# Fitting a minibinder to the charged helices of a DUF86 protein

How does a small protein grip a surface crowded with charge? The site on this target, a DUF86 domain-containing protein from Cyanophyceae, mixes arginines, lysine and carboxylates with a few nonpolar side chains. A binder must replace the water around those charges with suitable partners while finding enough nonpolar surface to pack against. Every structure and binding effect described here is inferred by computation, and none is measured.

Target sequence: MRQPEEENLVYLNDILQCIQDIATYTQAGEAEFMRSKLIRDAIMRNFEVMGEATKRLSSELRQQYPEIPWRRMAGFRDVLIHNYMRIDIATVWNAVQELPPIQLRLESIRQDLINSDS

Starting binder, 81 residues: GSERERLKRRLRRTIVESAAKIEELYAELAIVKAAKKRFEEEGGKESPAAIAADEKAKEIQRAILEAFYDRSEAKDKLEEL

Predicted starting complex, target first:
């Protein structure tokens, strides 16, 4: 049986990978994002995976770091699954622009978990 | 027991209230986005009115995400009962 912290590290790594992939897809900037449905779909898929991983994090971890917008991250997955046709491009781009500070904080959280595990 | 039935009733209420909140928020978002477009046409994207409308739209978008989460969580919990 995997320990709760080991499971949290798996999901944190999944979230951070999704953020990195989104950063890669947006390197060409907002104009390319607005032009390319392929890029937008790839980004939305990564938000969906990120939201699912967020739901799988322990409630204990999420309560310990309330500065991360866990509910919004998880809720984006629900919008993408259940209401895809009503999500607009501006909402997706705004979510992309919020990721860098979240990434930095999540990297710090991951390091805290690794250090406490040792 | 009666505690389980009270929890089920609260979860069903949350689902209904969250669904209604979502529709209300989308209606409000449409109004604010129309206002944002008008302010941008009148004074440009950097005008104070356009900036304020843009920030309001972002607030509404975030509230929509949270309402979807609340509805989804209530549905999942109800199914477990």
């Amino acid at each position: 049986m995997r320990q709760p912290e080991e499971e949290n590290l798996v999901y944190l790594n999944d979230i951070l990978q999704c953020i990195q992939d989104i950063a890669t897809y947006t390197q060409a900037g907002e104009a390319e994002f607005m032009r390319s449905k392929l890029i937008r779909d790839a980004i939305m898929r990564n938000f969906e995976v990120m939201g699912e991983a967020t739901k799988r994090l322990s409630s204990e971890l999420r309560q310990q770091y309330p500065e991360i917008p866990w509910r919004r991250m998880a809720g984006f997955r629900d919008v993408l699954i259940h209401n895809y046709m009503r999500i607009d491009i501006a909402t997706v781009w705004n979510a992309v622009q919020e990721l860098p500070p979240i990434q930095l904080r999540l990297e710090s959280i991951r390091q805290d978990l690794i250090n406490s595990d040792s | 027991g009666s505690e389980r039935e009270r929890l089920k009733r609260r979860l069903r209420r949350t689902i209904v209230e969250s669904a209604a909140k979502i529709e209300e928020l989308y209606a409000e978002l449409a109004i604010v986005k129309a206002a944002k477009k008008r302010f941008e046409e009148e004074g440009g994207k950097e005008s104070p009115a356009a900036i304020a409308a843009d920030e309001k739209a972002k607030e509404i978008q975030r509230a929509i995400l949270e309402a979807f989460y609340d509805r989804s969580e209530a549905k999942d919990k109800l199914e477990e009962l």

The binder's first helix makes salt bridges from E23 to target R86 and from K33 to target D88. Its second helix supplies most of the contacts, running past target R71, R72, V79 and T91. Each mutant is made from the best design so far, the incumbent, and compared with it.

## The aromatic pair on the second helix

What does a hydroxyl add to the binder's ring at 68? With F68->Y, the score is essentially unchanged, and the incumbent stays. Phenylalanine packs against target V79 and N83; tyrosine rests on D78 and V79 and hydrogen-bonds to N83. The new bond may only repay the cost of taking those polar groups out of water.

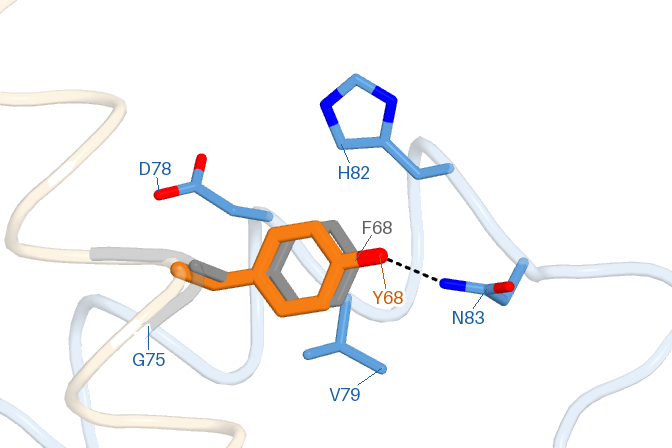
F68->Y beside target D78, V79, H82 and N83, with the old side chain gray, the new one orange and target residues blue. Only one of the repeated predictions is pictured each time, with dashes for its possible hydrogen bonds; the description keeps to bonds found in a majority of the models.

Can two contacts be made with smaller side chains? The E23->D + Y69->H mutant is inferior by the score and has no reliable placement on the target. E23 pairs with target R86, while Y69 packs against K55, R71 and A74 and hydrogen-bonds to target R62. Both replacements have less reach, but their effects cannot be separated.

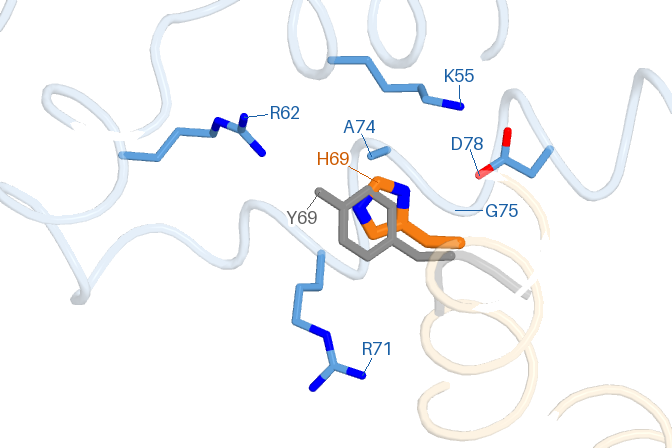
Y69->H near target K55, R62, R71 and A74.

## Position 58 and the central contacts

What happens when a peripheral lysine gives way to a neutral amide? K58->Q improves the modelled interface and becomes the incumbent. Lysine lies against target N94, whereas glutamine has no consistent partner. The binder shifts: L65 gains target T91, Y69 gains R72 and E73 forms a salt bridge with R71, while Q61 loses T91 and N94. The benefit may come from this reseating, or from carrying less positive charge toward an arginine-rich site.

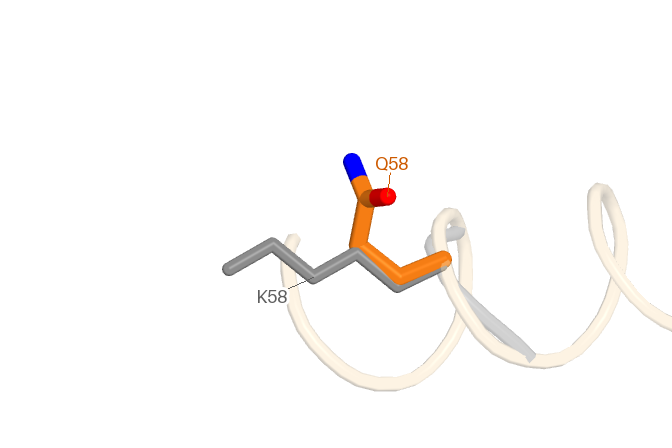
K58->Q, with the old binder laid onto the new pose and no target residue close enough to draw.

How does tyrosine at 68 fare in this pose? F68->Y is now inferior by the score. The phenylalanine still packs against target V79 and N83, but the mutant yields no dependable pose, so contacts cannot explain the difference. Evidently the same mutation can depend on its background.

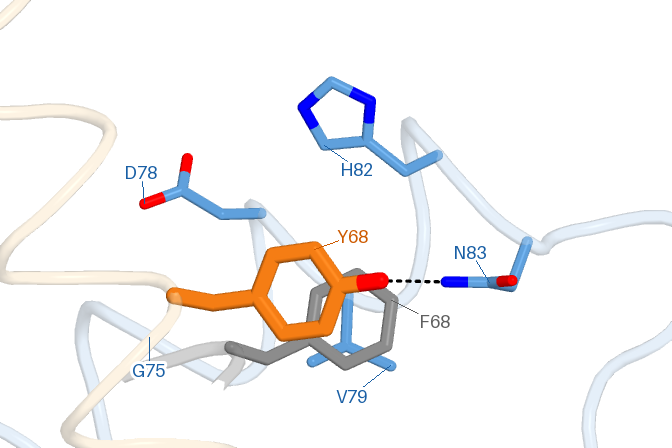
F68->Y among target G75, D78, V79, H82 and N83.

Could arginine stand in for the neighbouring ring? Under Y69->R the modelled interface deteriorates sharply, and the binder's placement becomes uncertain. Y69 here covers target R71, R72, G75 and F76. An aromatic face suits the flat ends and aliphatic stems of arginines, whereas another positive charge probably repels them.

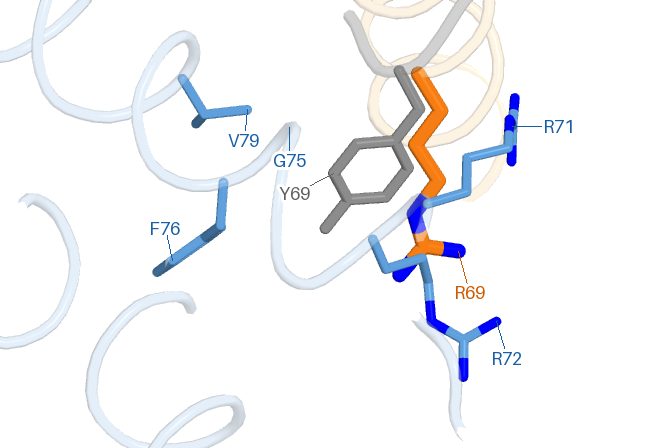
Y69->R, laid onto the earlier design's pose, beside target R71, R72, G75 and F76.

## Around target R71 and R72

Can histidine do an aspartate's job? D70->H is inferior by the score, with no trustworthy pose to inspect. The binder's D70 forms a salt bridge with target R71, and a mostly neutral imidazole cannot supply that negative charge.

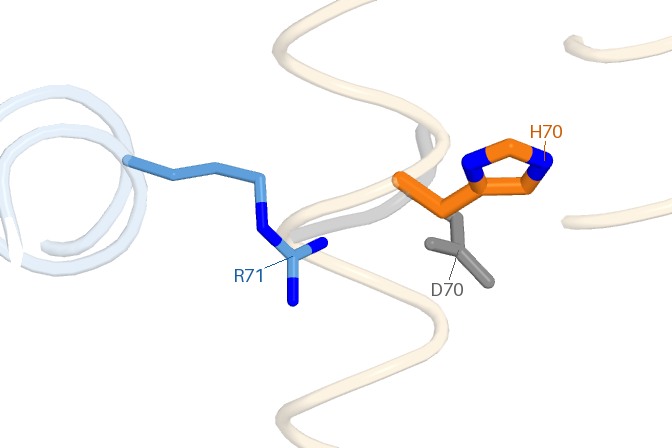
D70->H next to target R71.

Does it matter where a hydrophobic side chain branches? With L65->I, the modelled interface deteriorates. Leucine packs against target V79 and T91, while isoleucine meets R72, G75 and F76. Binder R62, Y69 and S72 pick up contacts, but Y69 leaves target R72, S72 stops packing on D78, and the E73 bridge to R71 breaks. Branching close to the backbone may fit this helix less well, though the mixed exchange of contacts gives no single cause.

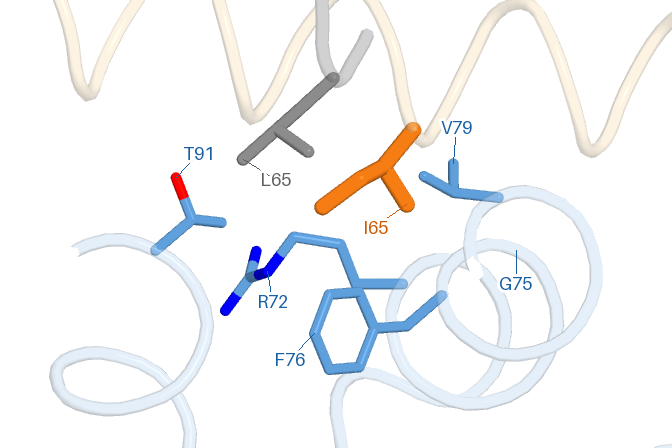
L65->I among target R72, G75, F76, V79 and T91.

What if the acid at 70 keeps its charge and grows by one carbon? By the score, D70->E is inferior. Aspartate's salt bridge with target R71 dwindles to a glancing contact, and binder Y69 also loses its packing on R71. Taken with the histidine mutant, this suggests that the position needs both the charge and the short reach.

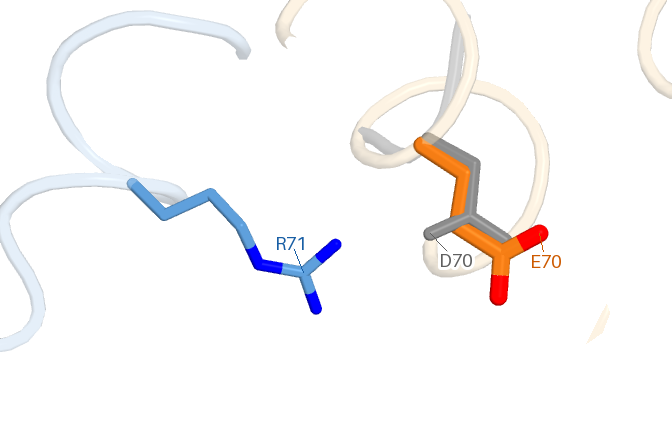
D70->E beside target R71.

And the other acid facing that arginine? E66->T is far inferior by the score, leaving the pose unresolved. Binder E66 forms a salt bridge with target R71. Threonine is neutral, shorter and less favorable in a helix, and any of these could contribute.

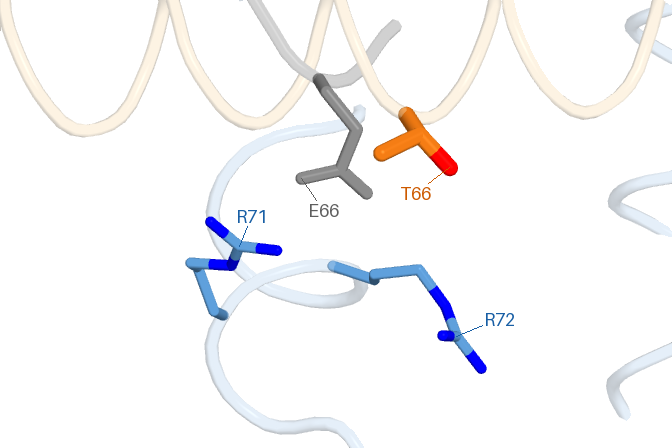
E66->T near target R71 and R72.

## The first helix and the middle of the site

Can nonpolar side chains replace two polar ones? With K33->L + Y69->F, the modelled interface deteriorates severely and no convincing pose emerges. Leucine cannot reproduce the K33 salt bridge with target D88, and phenylalanine removes the hydroxyl from the ring lying over target R71, R72, G75 and F76. This pair does not reveal which change matters more.

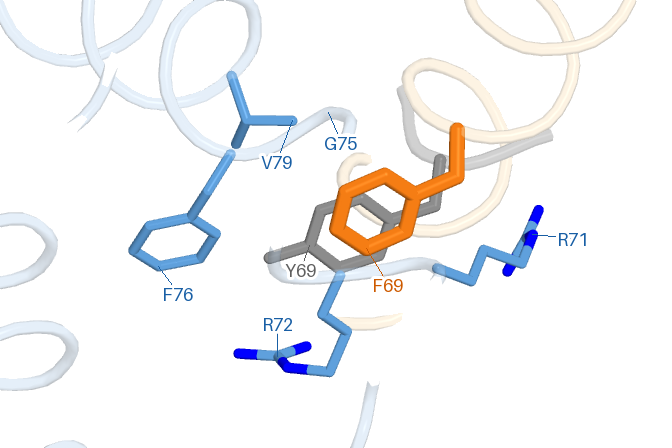
Y69->F beside target R71, R72, G75, F76 and V79.

What about an unbranched side chain at 65? L65->M is superior by the score and takes over as incumbent. Where leucine touches target V79 and T91, methionine lies against R72 and F76. The pose shifts, restoring the Q61 hydrogen bond and packing with target T91 and bringing binder R62 near the like-charged target R72. Binder E23 and Y26 let go of target R86, and F68 leaves N83. Isoleucine also reaches R72 and F76, so methionine's advantage may lie in how flexibly it fits there.

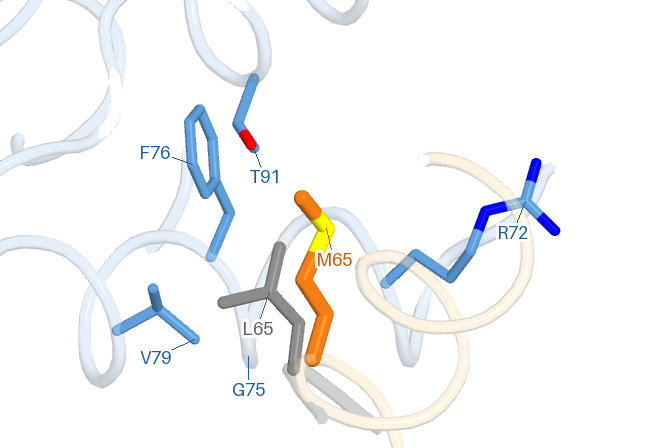
L65->M near target R72, G75, F76, V79 and T91, with the old binder laid onto the new pose.

Suppose position 33 takes a ring and position 69 gives one up? K33->Y + Y69->T proves far inferior by the score, without a credible pose. The mutant removes the charge that pairs with target D88. It also removes a tyrosine that now hydrogen-bonds to target R62 and packs against R71 and A74, a span threonine is probably too short to cover. Again the two effects are entangled.

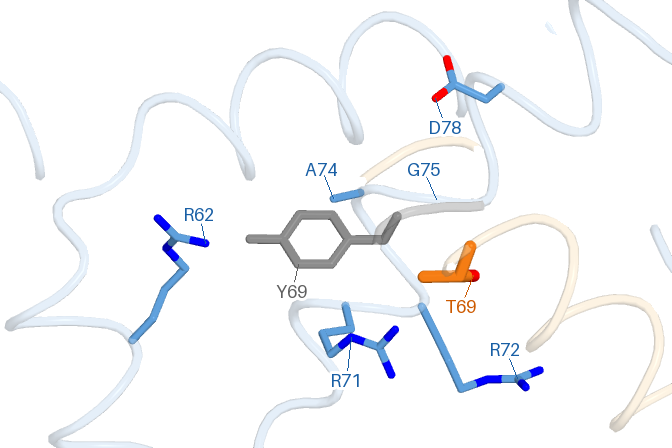
Y69->T near target R62, R71, R72 and A74.

What does removing just the hydroxyl at 69 do? Y69->F makes the modelled interface deteriorate greatly. The hydrogen bond to target R62 disappears, and the ring moves from R71 and A74 to R71, R72 and G75. As the binder shifts, E23 and Y26 regain target R86 and Y26 meets N83, but K33 loses D88 and Q61 loses T91. In this background, the hydroxyl seems to help hold the pose.

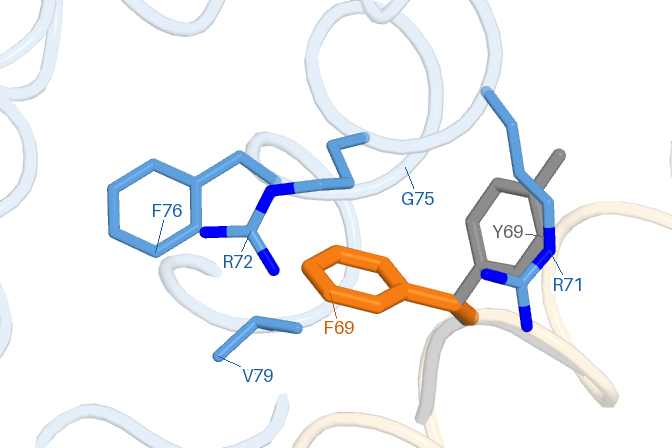
Y69->F beside target R71, R72, G75 and F76, with the old binder laid onto the new pose.

## From target T91 along the second helix

How does a hydrogen bond weigh against extra packing? With Q61->M the modelled interface improves, giving a new incumbent. Glutamine bonds to and packs against target T91. Methionine gives up the bond but touches both T91 and V79, and binder M65 adds a contact with target G75. Covering these nonpolar surfaces is plausibly worth more than a hydrogen bond that water could also provide.

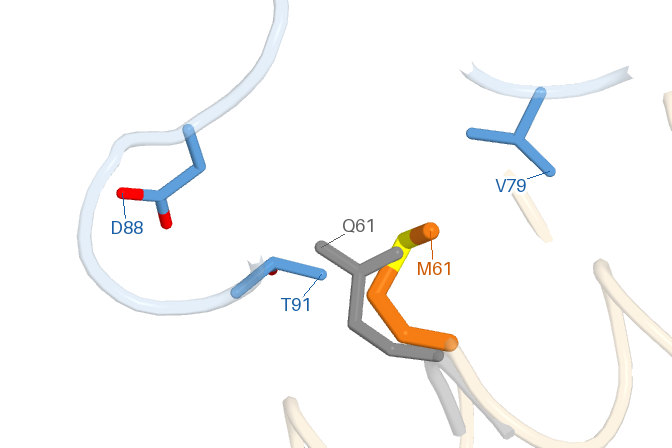
Q61->M near target V79, D88 and T91.

What comes of changing the binder's arginine at 62 together with its ring at 68? The R62->H + F68->Y mutant is superior by the score, and both mutations are carried forward. Binder R62 pairs with target E98 but also presses against the positive R72. Histidine keeps the R72 packing and hydrogen-bonds to E98 without that close like charge. Y68 covers target D78, V79 and H82, just as F68 does. Relief of repulsion is an attractive explanation, but neither mutation is tested alone in this background.

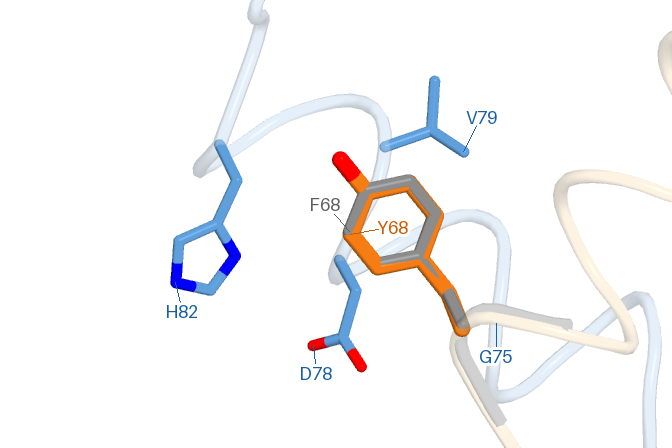
F68->Y against target G75, D78, V79 and H82.

## The rings at 68 and 69 and their neighbours

With one binder arginine gone, how does the site take another at 69? Y69->R is again far inferior by the score and cannot be placed with confidence. The mutation removes the tyrosine that bonds to target R62 and packs against R71 and A74. Putting a positive charge between two target arginines is the likely difficulty.

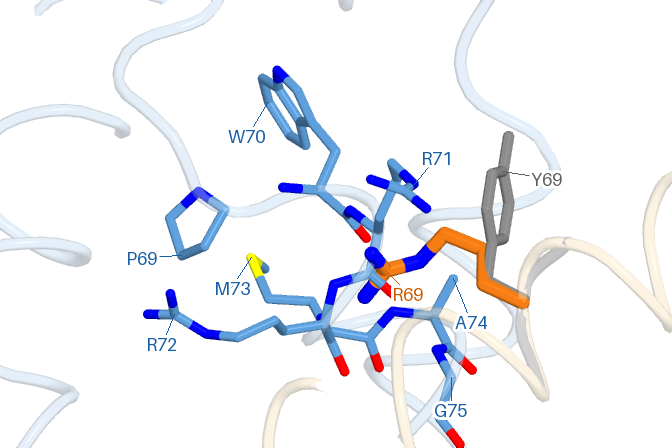
Y69->R, laid onto the earlier design's pose, near target R71, R72, A74 and G75.

What if the hydroxyl at 69 and the charge at 73 go together? Y69->F + E73->Q leaves the score about level, so the incumbent remains. F69 loses the bond to target R62 but stays on R71 and A74. E73 has no regular partner, and Q73 only grazes target K55 and R62. The hydroxyl is therefore not always essential. Either Q73 or the mutations adopted since Y69->F was tried alone may compensate for its loss.

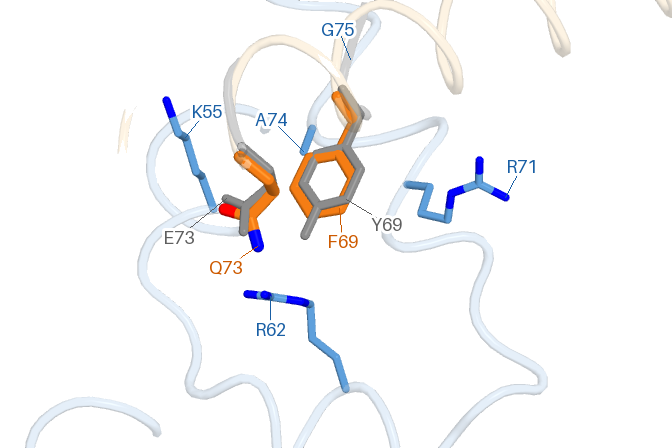
Y69->F + E73->Q near target K55, R62, R71 and A74.

Could a lysine at 68 pair with the nearby target aspartate? Y68->K brings a large deterioration in the modelled interface, with no settled pose. Tyrosine spreads across target D78, V79 and H82. A slender, charged chain probably cannot replace that broad face, whatever attraction D78 offers.

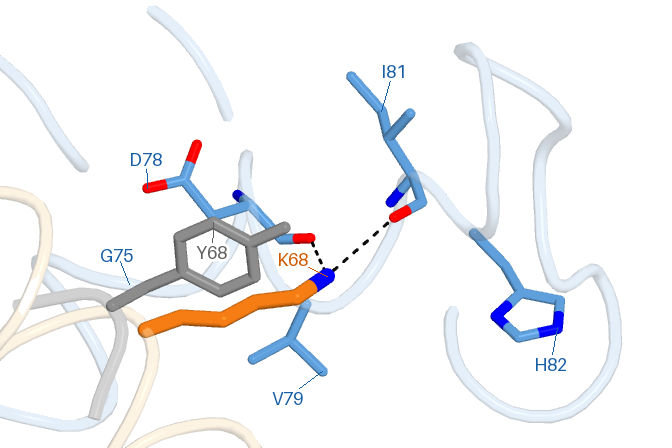
Y68->K beside target D78, V79, I81 and H82.

How does a small amide behave at 65? The M65->N mutant is inferior by the score. Methionine packs against target R72, G75 and F76, while asparagine keeps only R72 and F76. New hydrogen bonds from binder Y68 to target N83 and from S72 to D78 do not make up the difference. A short polar group probably fills this spot less well and costs more to bury.

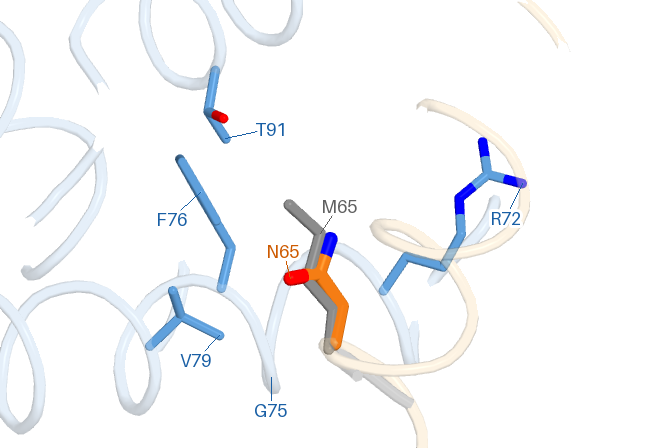
M65->N among target R72, G75, F76 and V79.

## What this target wants

The best design carries K58->Q + Q61->M + R62->H + L65->M + F68->Y. It is far superior to the starting binder by the score, and its interface is predicted with confidence.

Its sequence is: GSERERLKRRLRRTIVESAAKIEELYAELAIVKAAKKRFEEEGGKESPAAIAADEKAQEIMHAIMEAYYDRSEAKDKLEEL

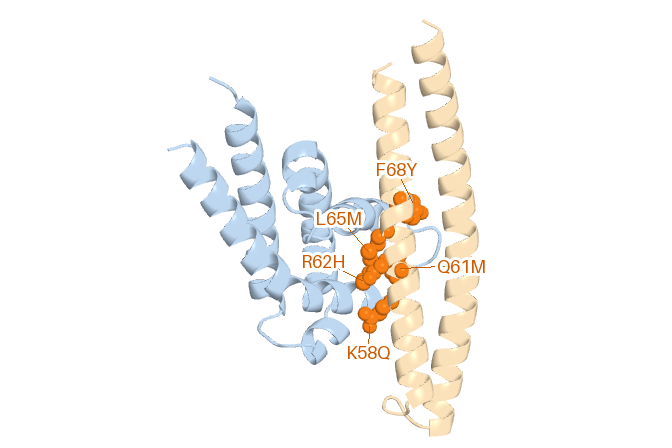
The final complex, with the target pale blue, the binder pale orange and side chains that differ from the start shown as orange spheres.

The predictions favor a second helix with a nonpolar centre bordered by well-placed charges. Methionines suit binder positions 61 and 65, the first over target V79 and T91 and the second over R72, G75 and F76. Position 68 wants an aromatic ring across target D78, V79 and H82, with no consistent preference for tyrosine. Position 69 wants a ring against R71 and A74, and here tyrosine, which bonds to target R62, is the safer choice. Glutamate at 66 and the shorter aspartate at 70 both pair with target R71.

At the edges, the favored design has neutral Q58 against target N94 and H62 between R72 and E98. Binder K33 pairs with target D88, and binder S72 and D76 engage target K55, although none of these three is tested alone.

The predictions argue against positive side chains at 68 or 69, isoleucine or asparagine at 65, neutral replacements for the acids at 66 and 70, and a longer acid at 70. Across this site, they favor matching each side chain's shape and charge to its neighbours over simply adding hydrogen bonds.